# Side-chain substitutions in a minibinder against a uracil-DNA glycosylase-like protein

A tyrosine on a helix, in the company of further tyrosines, an asparagine and several lysines, marks the site considered here. It belongs to the target, a uracil-DNA glycosylase-like domain-containing protein from the bacterial candidate phyla. The structures described below are computed, as is every judgment about binding drawn from them; nothing is measured.

Target sequence: MSKTIFFIGLSHKLDKNGKLIPAFSSETASGKILQELKNRLPESNLYFSNLVKIAPLDINSKLRYPNHEEMLSGLLEIKKEILTLKSDLIFLCGNQVSEFIKNNLSLVDYPFVKKMIKIYHPSYISVYKKHQKEDYINTICEIIREL

Starting minibinder, 78 residues: MTELERQAANAQRVQNKYAKETGPFTFEVVDESSVRFTSPAIDVVLTEGDILSLLERALFTGDDLTEEDLVRFLRARQ

Predicted complex (target, then binder):
């Protein structure tokens, strides 16, 4: 039976041309780490999204941290995505998105979700914990396989 | 070195990279779950989650972690 796994990051960034980079794009260091999961879990359906659906910019067009209203608005879309996917497992990628989702989303309306688990954002691994990349990937694979 | 010690060291490096007019400040592990931030204006104990969130902000924005940003961050989490 195929498992559906949903990875949720915080918000989008822009490429050099001002275009939105898709959540965990394989062209990014973060996406390359999660792309390895696809190779190790060919029978699982992996889906990627961000809580905030835009790249938040300040008045100087520099990337900024999303505000609470942007997170609330994104949550409405996340709820639709969970329902559409019928996700078996949700990974909250990073402490910030995890705290927001845990405080603002109730799983009562999504009984098909078996687990919702915080993991480090892959960018944190690539910058601060490079030697632990393999262990990070293996832990995620093990969680998915034991579901 | 524990993961909390590594996170505190990373936060210290980010702050040192961009520190310009702040006096000496430190991130010091207090116990298995707590890090003390000390500066001329502020002396607070932070959770591991607080440190991780600060590092995530620095990674996301590319901006420095000033004492003012830390105060604003800490107040917003109340």

Each trial makes substitutions in the best binder so far, called the parent sequence, and is compared with it.

## Trial 1: L52E, F60R

L52E and F60R leave predicted affinity about level, and the parent sequence is kept. Both replace hydrophobic side chains on binder helix 2 with charged ones. Neither design has a reliable placement on the target, so contacts cannot be compared.

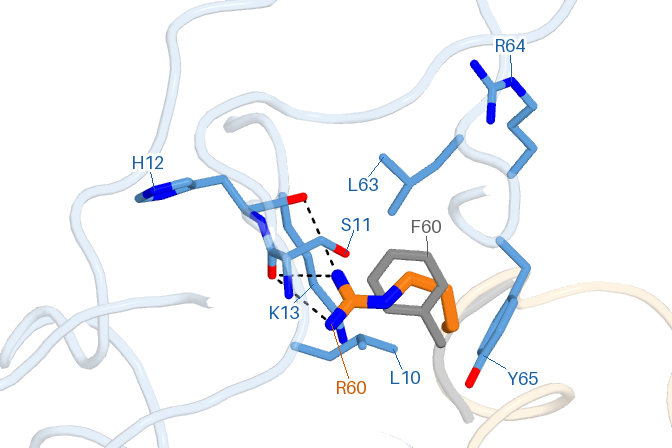
F60R, with the old side chain in gray, the new one in orange and target residues, including H12, K13 and Y65, in blue. The close-ups each come from a single predicted structure, whose polar contacts are dashed; the text follows the consensus of the predictions, so the two can differ.

## Trial 2: S53R, L55A, R57T

The variant with S53R, L55A and R57T is inferior by the score and is set aside. It shifts a positive charge one turn along helix 2 and shortens a leucine. With both placements uncertain, the decline has no structural explanation.

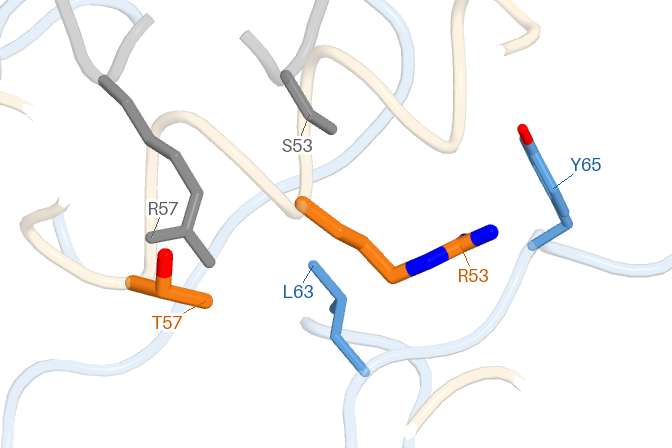
R57T and S53R near target L63 and Y65, with the old binder superimposed on the new pose.

## Trial 3: L52E, S53E, T61L

With L52E, S53E and T61L, predicted affinity rises sharply, and this variant becomes the parent sequence. Helix 2 now takes a definite position on the target. Binder E52 forms a salt bridge with target K118, hydrogen-bonds to the backbone of N95 and rests against N95, Y120 and Y124. Binder E53 hydrogen-bonds to target N95 and touches Q96, while binder L61 lies against target L63 and R64.

Carboxylates plausibly suit a patch offering a lysine and amide hydrogen-bond donors, and leucine adds nonpolar contact. No single substitution can take the credit, and L52E brings no gain when paired with F60R in trial 1.

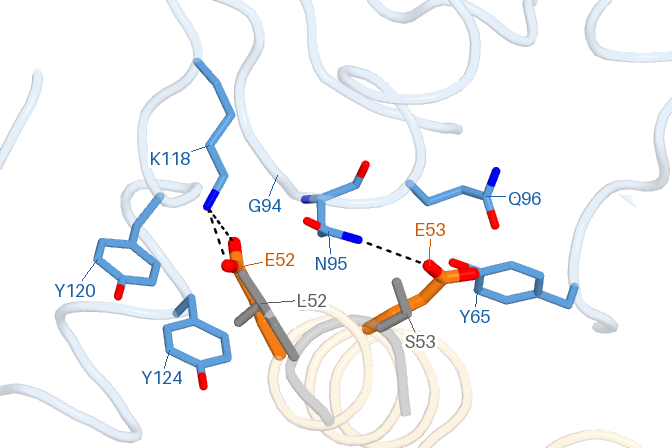
L52E and S53E with target N95, Q96, K118, Y120 and Y124.

## Trial 4: V14P, E53R

V14P and E53R make predicted affinity fall steeply. In the parent sequence, V14 on helix 1 only grazes target Y128, and binder E53 engages target N95 and Q96. The variant cannot be placed reliably. Proline may distort helix 1, and the arginine side chain cannot accept hydrogen bonds as glutamate does; either could be responsible.

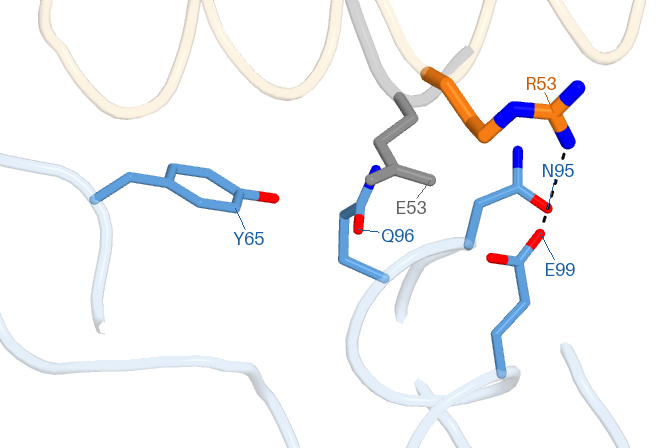
E53R with target Y65, N95, Q96 and E99.

## Trial 5: F60R, L61Y, D64N

Together, F60R, L61Y and D64N are inferior by the score. Binder F60 nestles among target S11, H12, K13, L63 and Y65, whereas arginine reaches only K13. Binder Y61 adds contact with target Y65 and a hydrogen bond to the R64 backbone. In the binder's loop, N64 still touches target K62 but loses the bond to the L63 backbone.

The binder's own backbone gains a bond to target Y128 and loses those to K13. Loss of the phenyl ring's broad contact may outweigh the gains.

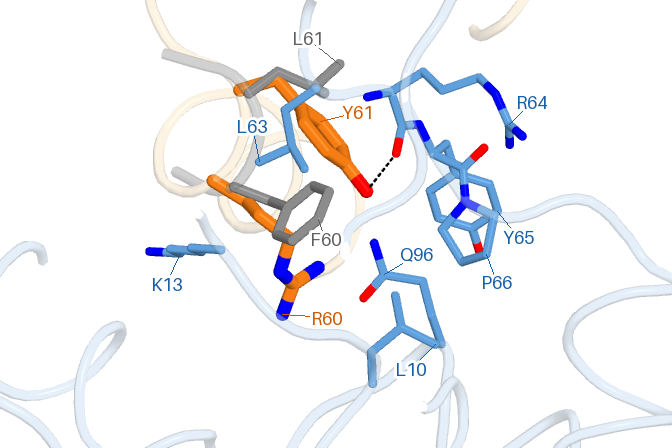
F60R and L61Y with target K13, L63, R64 and Y65.

## Trial 6: E3L, E52M

Predicted affinity falls a long way with E3L and E52M. On helix 1, E3 forms a salt bridge with target K129 and hydrogen bonds with H131 and Q132, while leucine merely brushes that region. Binder M52 still lies against target N95, Y120 and Y124, but lacks the K118 salt bridge and the bond to the N95 backbone. A hydrogen bond to target Y128 is lost from binder Q7, and another is gained from binder L55. Nonpolar contact appears a poor replacement for charge at one or both substituted positions.

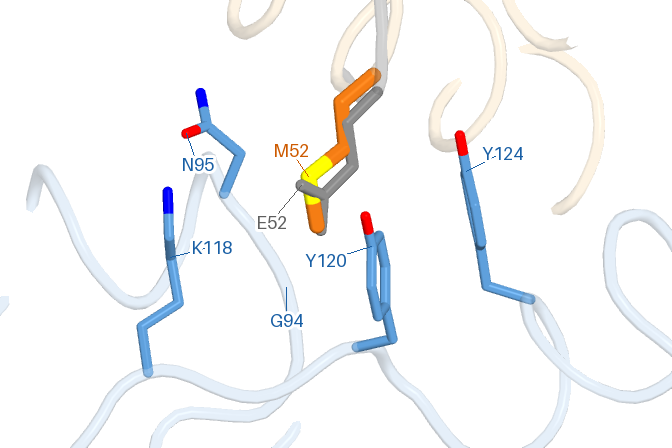
E52M with target N95, K118, Y120 and Y124.

## Trial 7: E52I, E56R

E52I with E56R is far inferior by the score, and the binding mode becomes uncertain. In the parent sequence, E56 sits one turn from E52, touching target G94, N95 and Y124 and hydrogen-bonding to the backbone of N95 and Q96. Neither new side chain can accept a bond from a backbone amide, which may explain the loss.

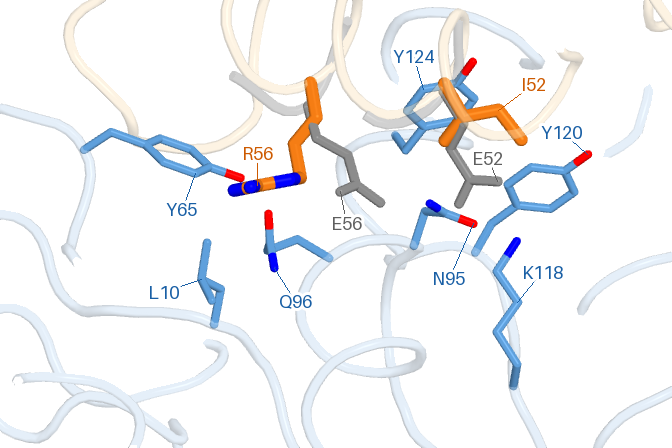
E56R and E52I, superimposed on the earlier pose, with target N95, Q96, K118 and Y124.

## Trial 8: L55A, F60D

After L55A and F60D, predicted affinity falls sharply. Binder L55 normally leans on target Y124 and Y128, and binder F60 spans the target loops bearing H12 and Y65. Alanine and aspartate remove much of this hydrophobic surface from helix 2, a likely reason that no dependable pose emerges.

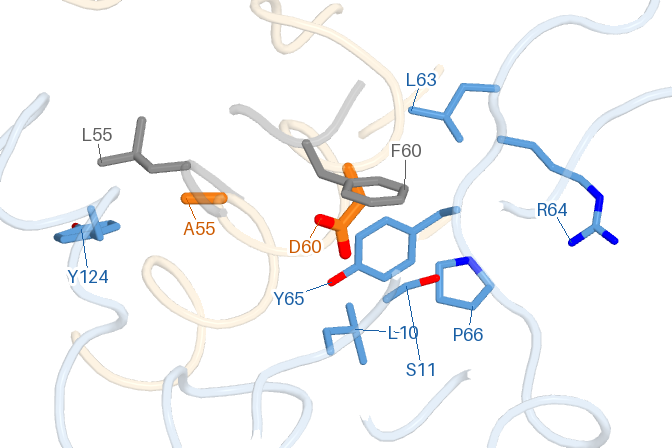
F60D and L55A, overlaid on the earlier pose, with target S11, L63, Y65 and Y124.

## Trial 9: R6F, E52H

The pair R6F and E52H proves greatly inferior by the score, with no well-defined complex. In the parent sequence, R6 on helix 1 touches only target H131. Histidine at binder position 52 lacks the negative charge that pairs with target K118, a plausible cause, although R6F may contribute.

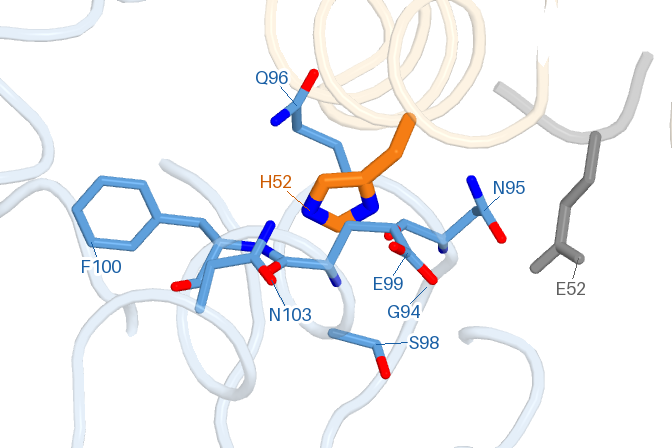
E52H, overlaid on the earlier pose, with target G94, N95, Q96 and E99.

## Trial 10: E56N, F60W, D64Y

Combining E56N, F60W and D64Y brings a large fall in predicted affinity and an unresolved placement. Two binder carboxylates that bond to the target backbone are removed, one at N95 and Q96 and the other at L63. Tryptophan remains aromatic but may be too bulky for the space that binder F60 fills. These effects cannot be separated.

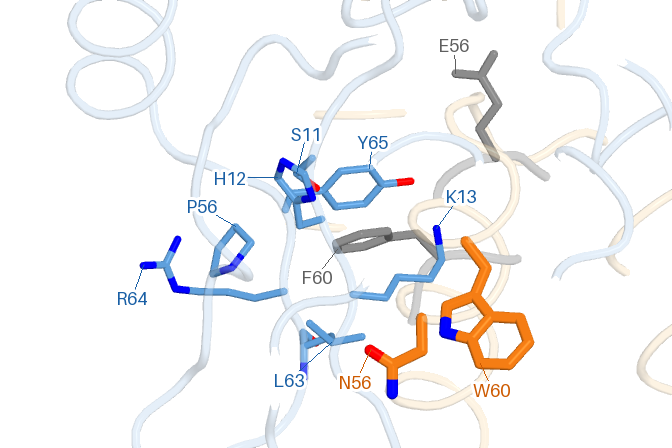
F60W and E56N with target S11, H12, K13, L63 and Y65.

## Trial 11: Q7W, E53H

By the score, Q7W with E53H is far inferior. On helix 1, W7 keeps a hydrogen bond to target Y124 and touches K129, but loses glutamine's bond to the Y128 backbone. Binder H53 hydrogen-bonds to target Q96 instead of N95.

Although binder R77 gains a salt bridge with target E99, binder E52 loses its bond to the N95 backbone, and binder F60 and L61 part from target H12 and L63, respectively. The new rings may shift helix 2 along much of its length.

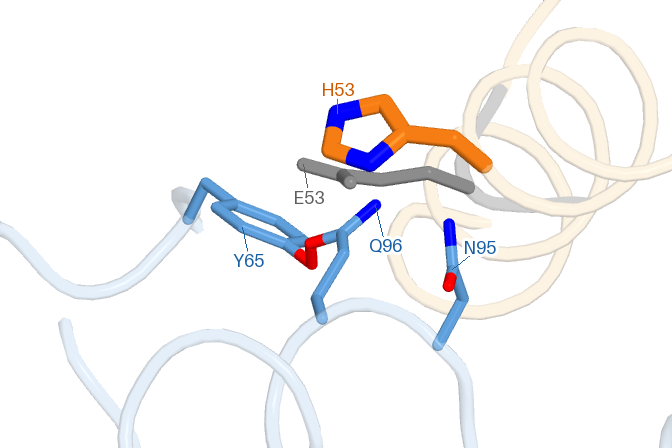
E53H with target Y65, N95 and Q96.

## Trial 12: E3D, L59I

Predicted affinity rises with E3D and L59I, and both pass into the parent sequence. The shorter binder D3 keeps the salt bridge with target K129 but gives up the bonds to H131 and Q132. On helix 2, I59 retains its backbone bond to target K13 and its contacts with S123, V127 and Y128, and also reaches Y124.

Binder R6 leaves target H131, and binder Q7 loses its bond to the target Y128 backbone, so these contacts seem dispensable. Isoleucine may fit the tyrosines better, but its effect is not isolated.

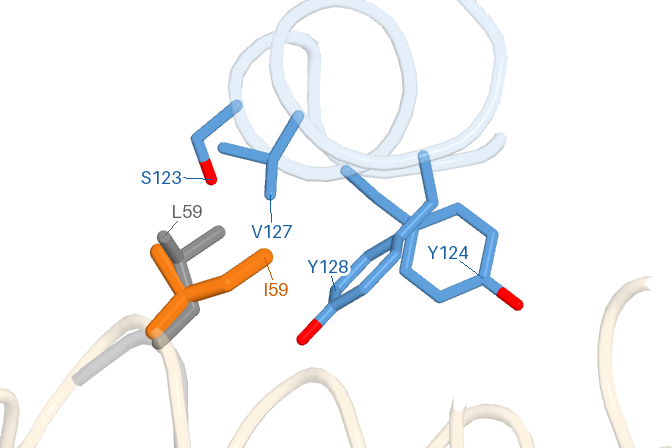
L59I with target S123, Y124, V127 and Y128.

## Trial 13: Q7W, N10R, D64A

Q7W, N10R and D64A yield a design that is much inferior by the score. Binder W7 again bonds to target Y124 and touches K129, and binder R10 rests on target Y128 as asparagine does. Alanine loses the loop's bond to the target L63 backbone.

The salt bridge from binder D3 to target K129 also disappears, as does the bond from binder E52 to the N95 backbone. That bond is lost in both Q7W variants, suggesting that tryptophan disturbs the interface beyond its own position.

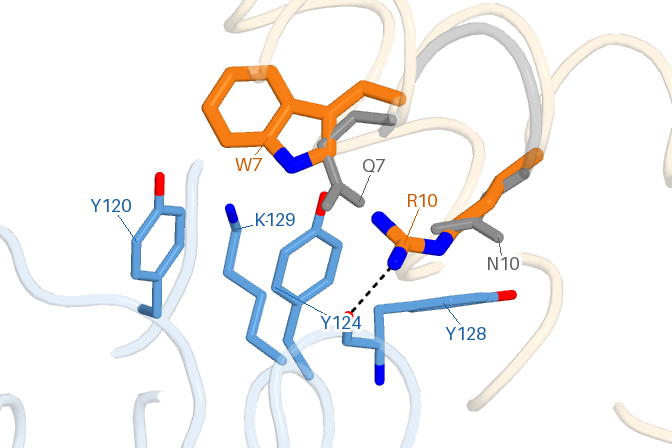
Q7W and N10R with target Y120, Y124, Y128 and K129.

## Trial 14: D3S, R57S, D64F

With D3S, R57S and D64F, predicted affinity falls heavily, and the binder has no clear position. The replaced residues supply, in order, the salt bridge to target K129, contact with Y65 and the bond to the L63 backbone. Weakening helix 1, helix 2 and loop contacts together may leave too little to orient the binder.

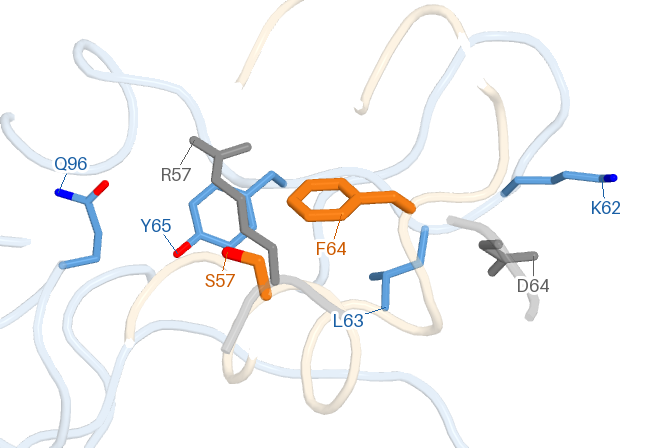
D64F and R57S, superimposed on the earlier pose, with target K62, L63, Y65 and Q96.

## Trial 15: E52D, E53S

The E52D and E53S variant is inferior by the score. Binder D52 touches and hydrogen-bonds to target Y124 but no longer reaches K118, N95 or Y120. Binder S53 keeps a bond to target N95 and loses contact with Q96. Binder E56 also loses its bond to the Q96 backbone, while binder D64 gains contact with target L63. Side-chain length therefore seems to matter here as well as charge.

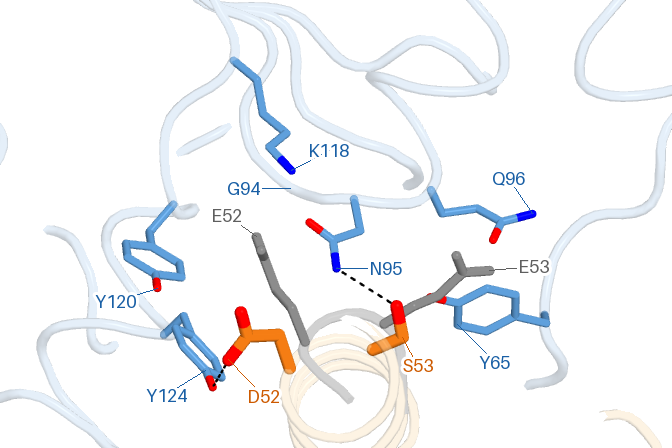
E52D and E53S with target N95, Q96, K118 and Y124.

## Trial 16: G49S, E52L, L55T

G49S, E52L and L55T cause a steep fall in predicted affinity, leaving no trustworthy pose. In the parent sequence, the backbone of G49 on helix 2 bonds to target N95, an approach that serine might crowd. Leucine cannot form the salt bridge with target K118, and threonine offers Y124 and Y128 less nonpolar surface. Any of the three could contribute.

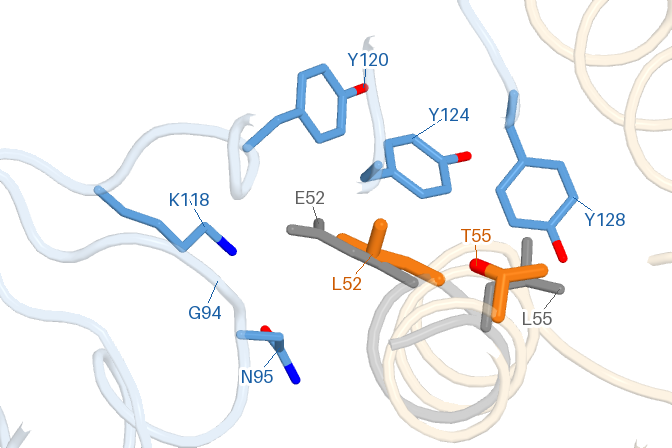
E52L and L55T, overlaid on the earlier pose, with target N95, K118, Y124 and Y128.

## What the predictions favor

The best design is that of trial 12, which carries E3D, L52E, S53E, L59I and T61L. It is far superior to the start by the score, and its interface is predicted with confidence.

Final sequence: MTDLERQAANAQRVQNKYAKETGPFTFEVVDESSVRFTSPAIDVVLTEGDIEELLERAIFLGDDLTEEDLVRFLRARQ

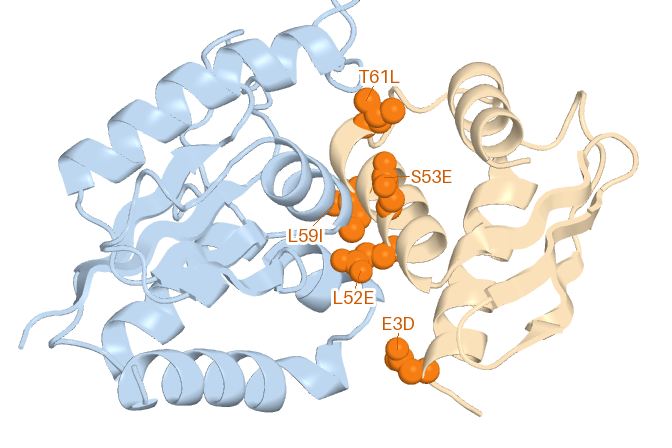
The final complex, with the target in pale blue, the binder in pale orange and side chains that differ from the start as orange spheres.

Because substitutions always come in groups, preferences at single positions are inferences. The predictions favor a binder helix 2 with an acidic patch followed by a hydrophobic one. Glutamates at 52, 53 and 56 surround target N95 and Q96, with binder E52 long enough to reach target K118. Binder L55 and I59 cover target Y124 and Y128, while binder F60 and L61 meet the target loops. At the edges, acids at binder positions 3 and 64 engage target K129 and the L63 backbone, and binder Q7 bonds to target Y124.

The predictions argue against shortening or neutralizing binder E52, replacing the other interface acids with neutral or basic residues, trimming L55, exchanging F60 for a charged or larger side chain, and placing tryptophan at position 7.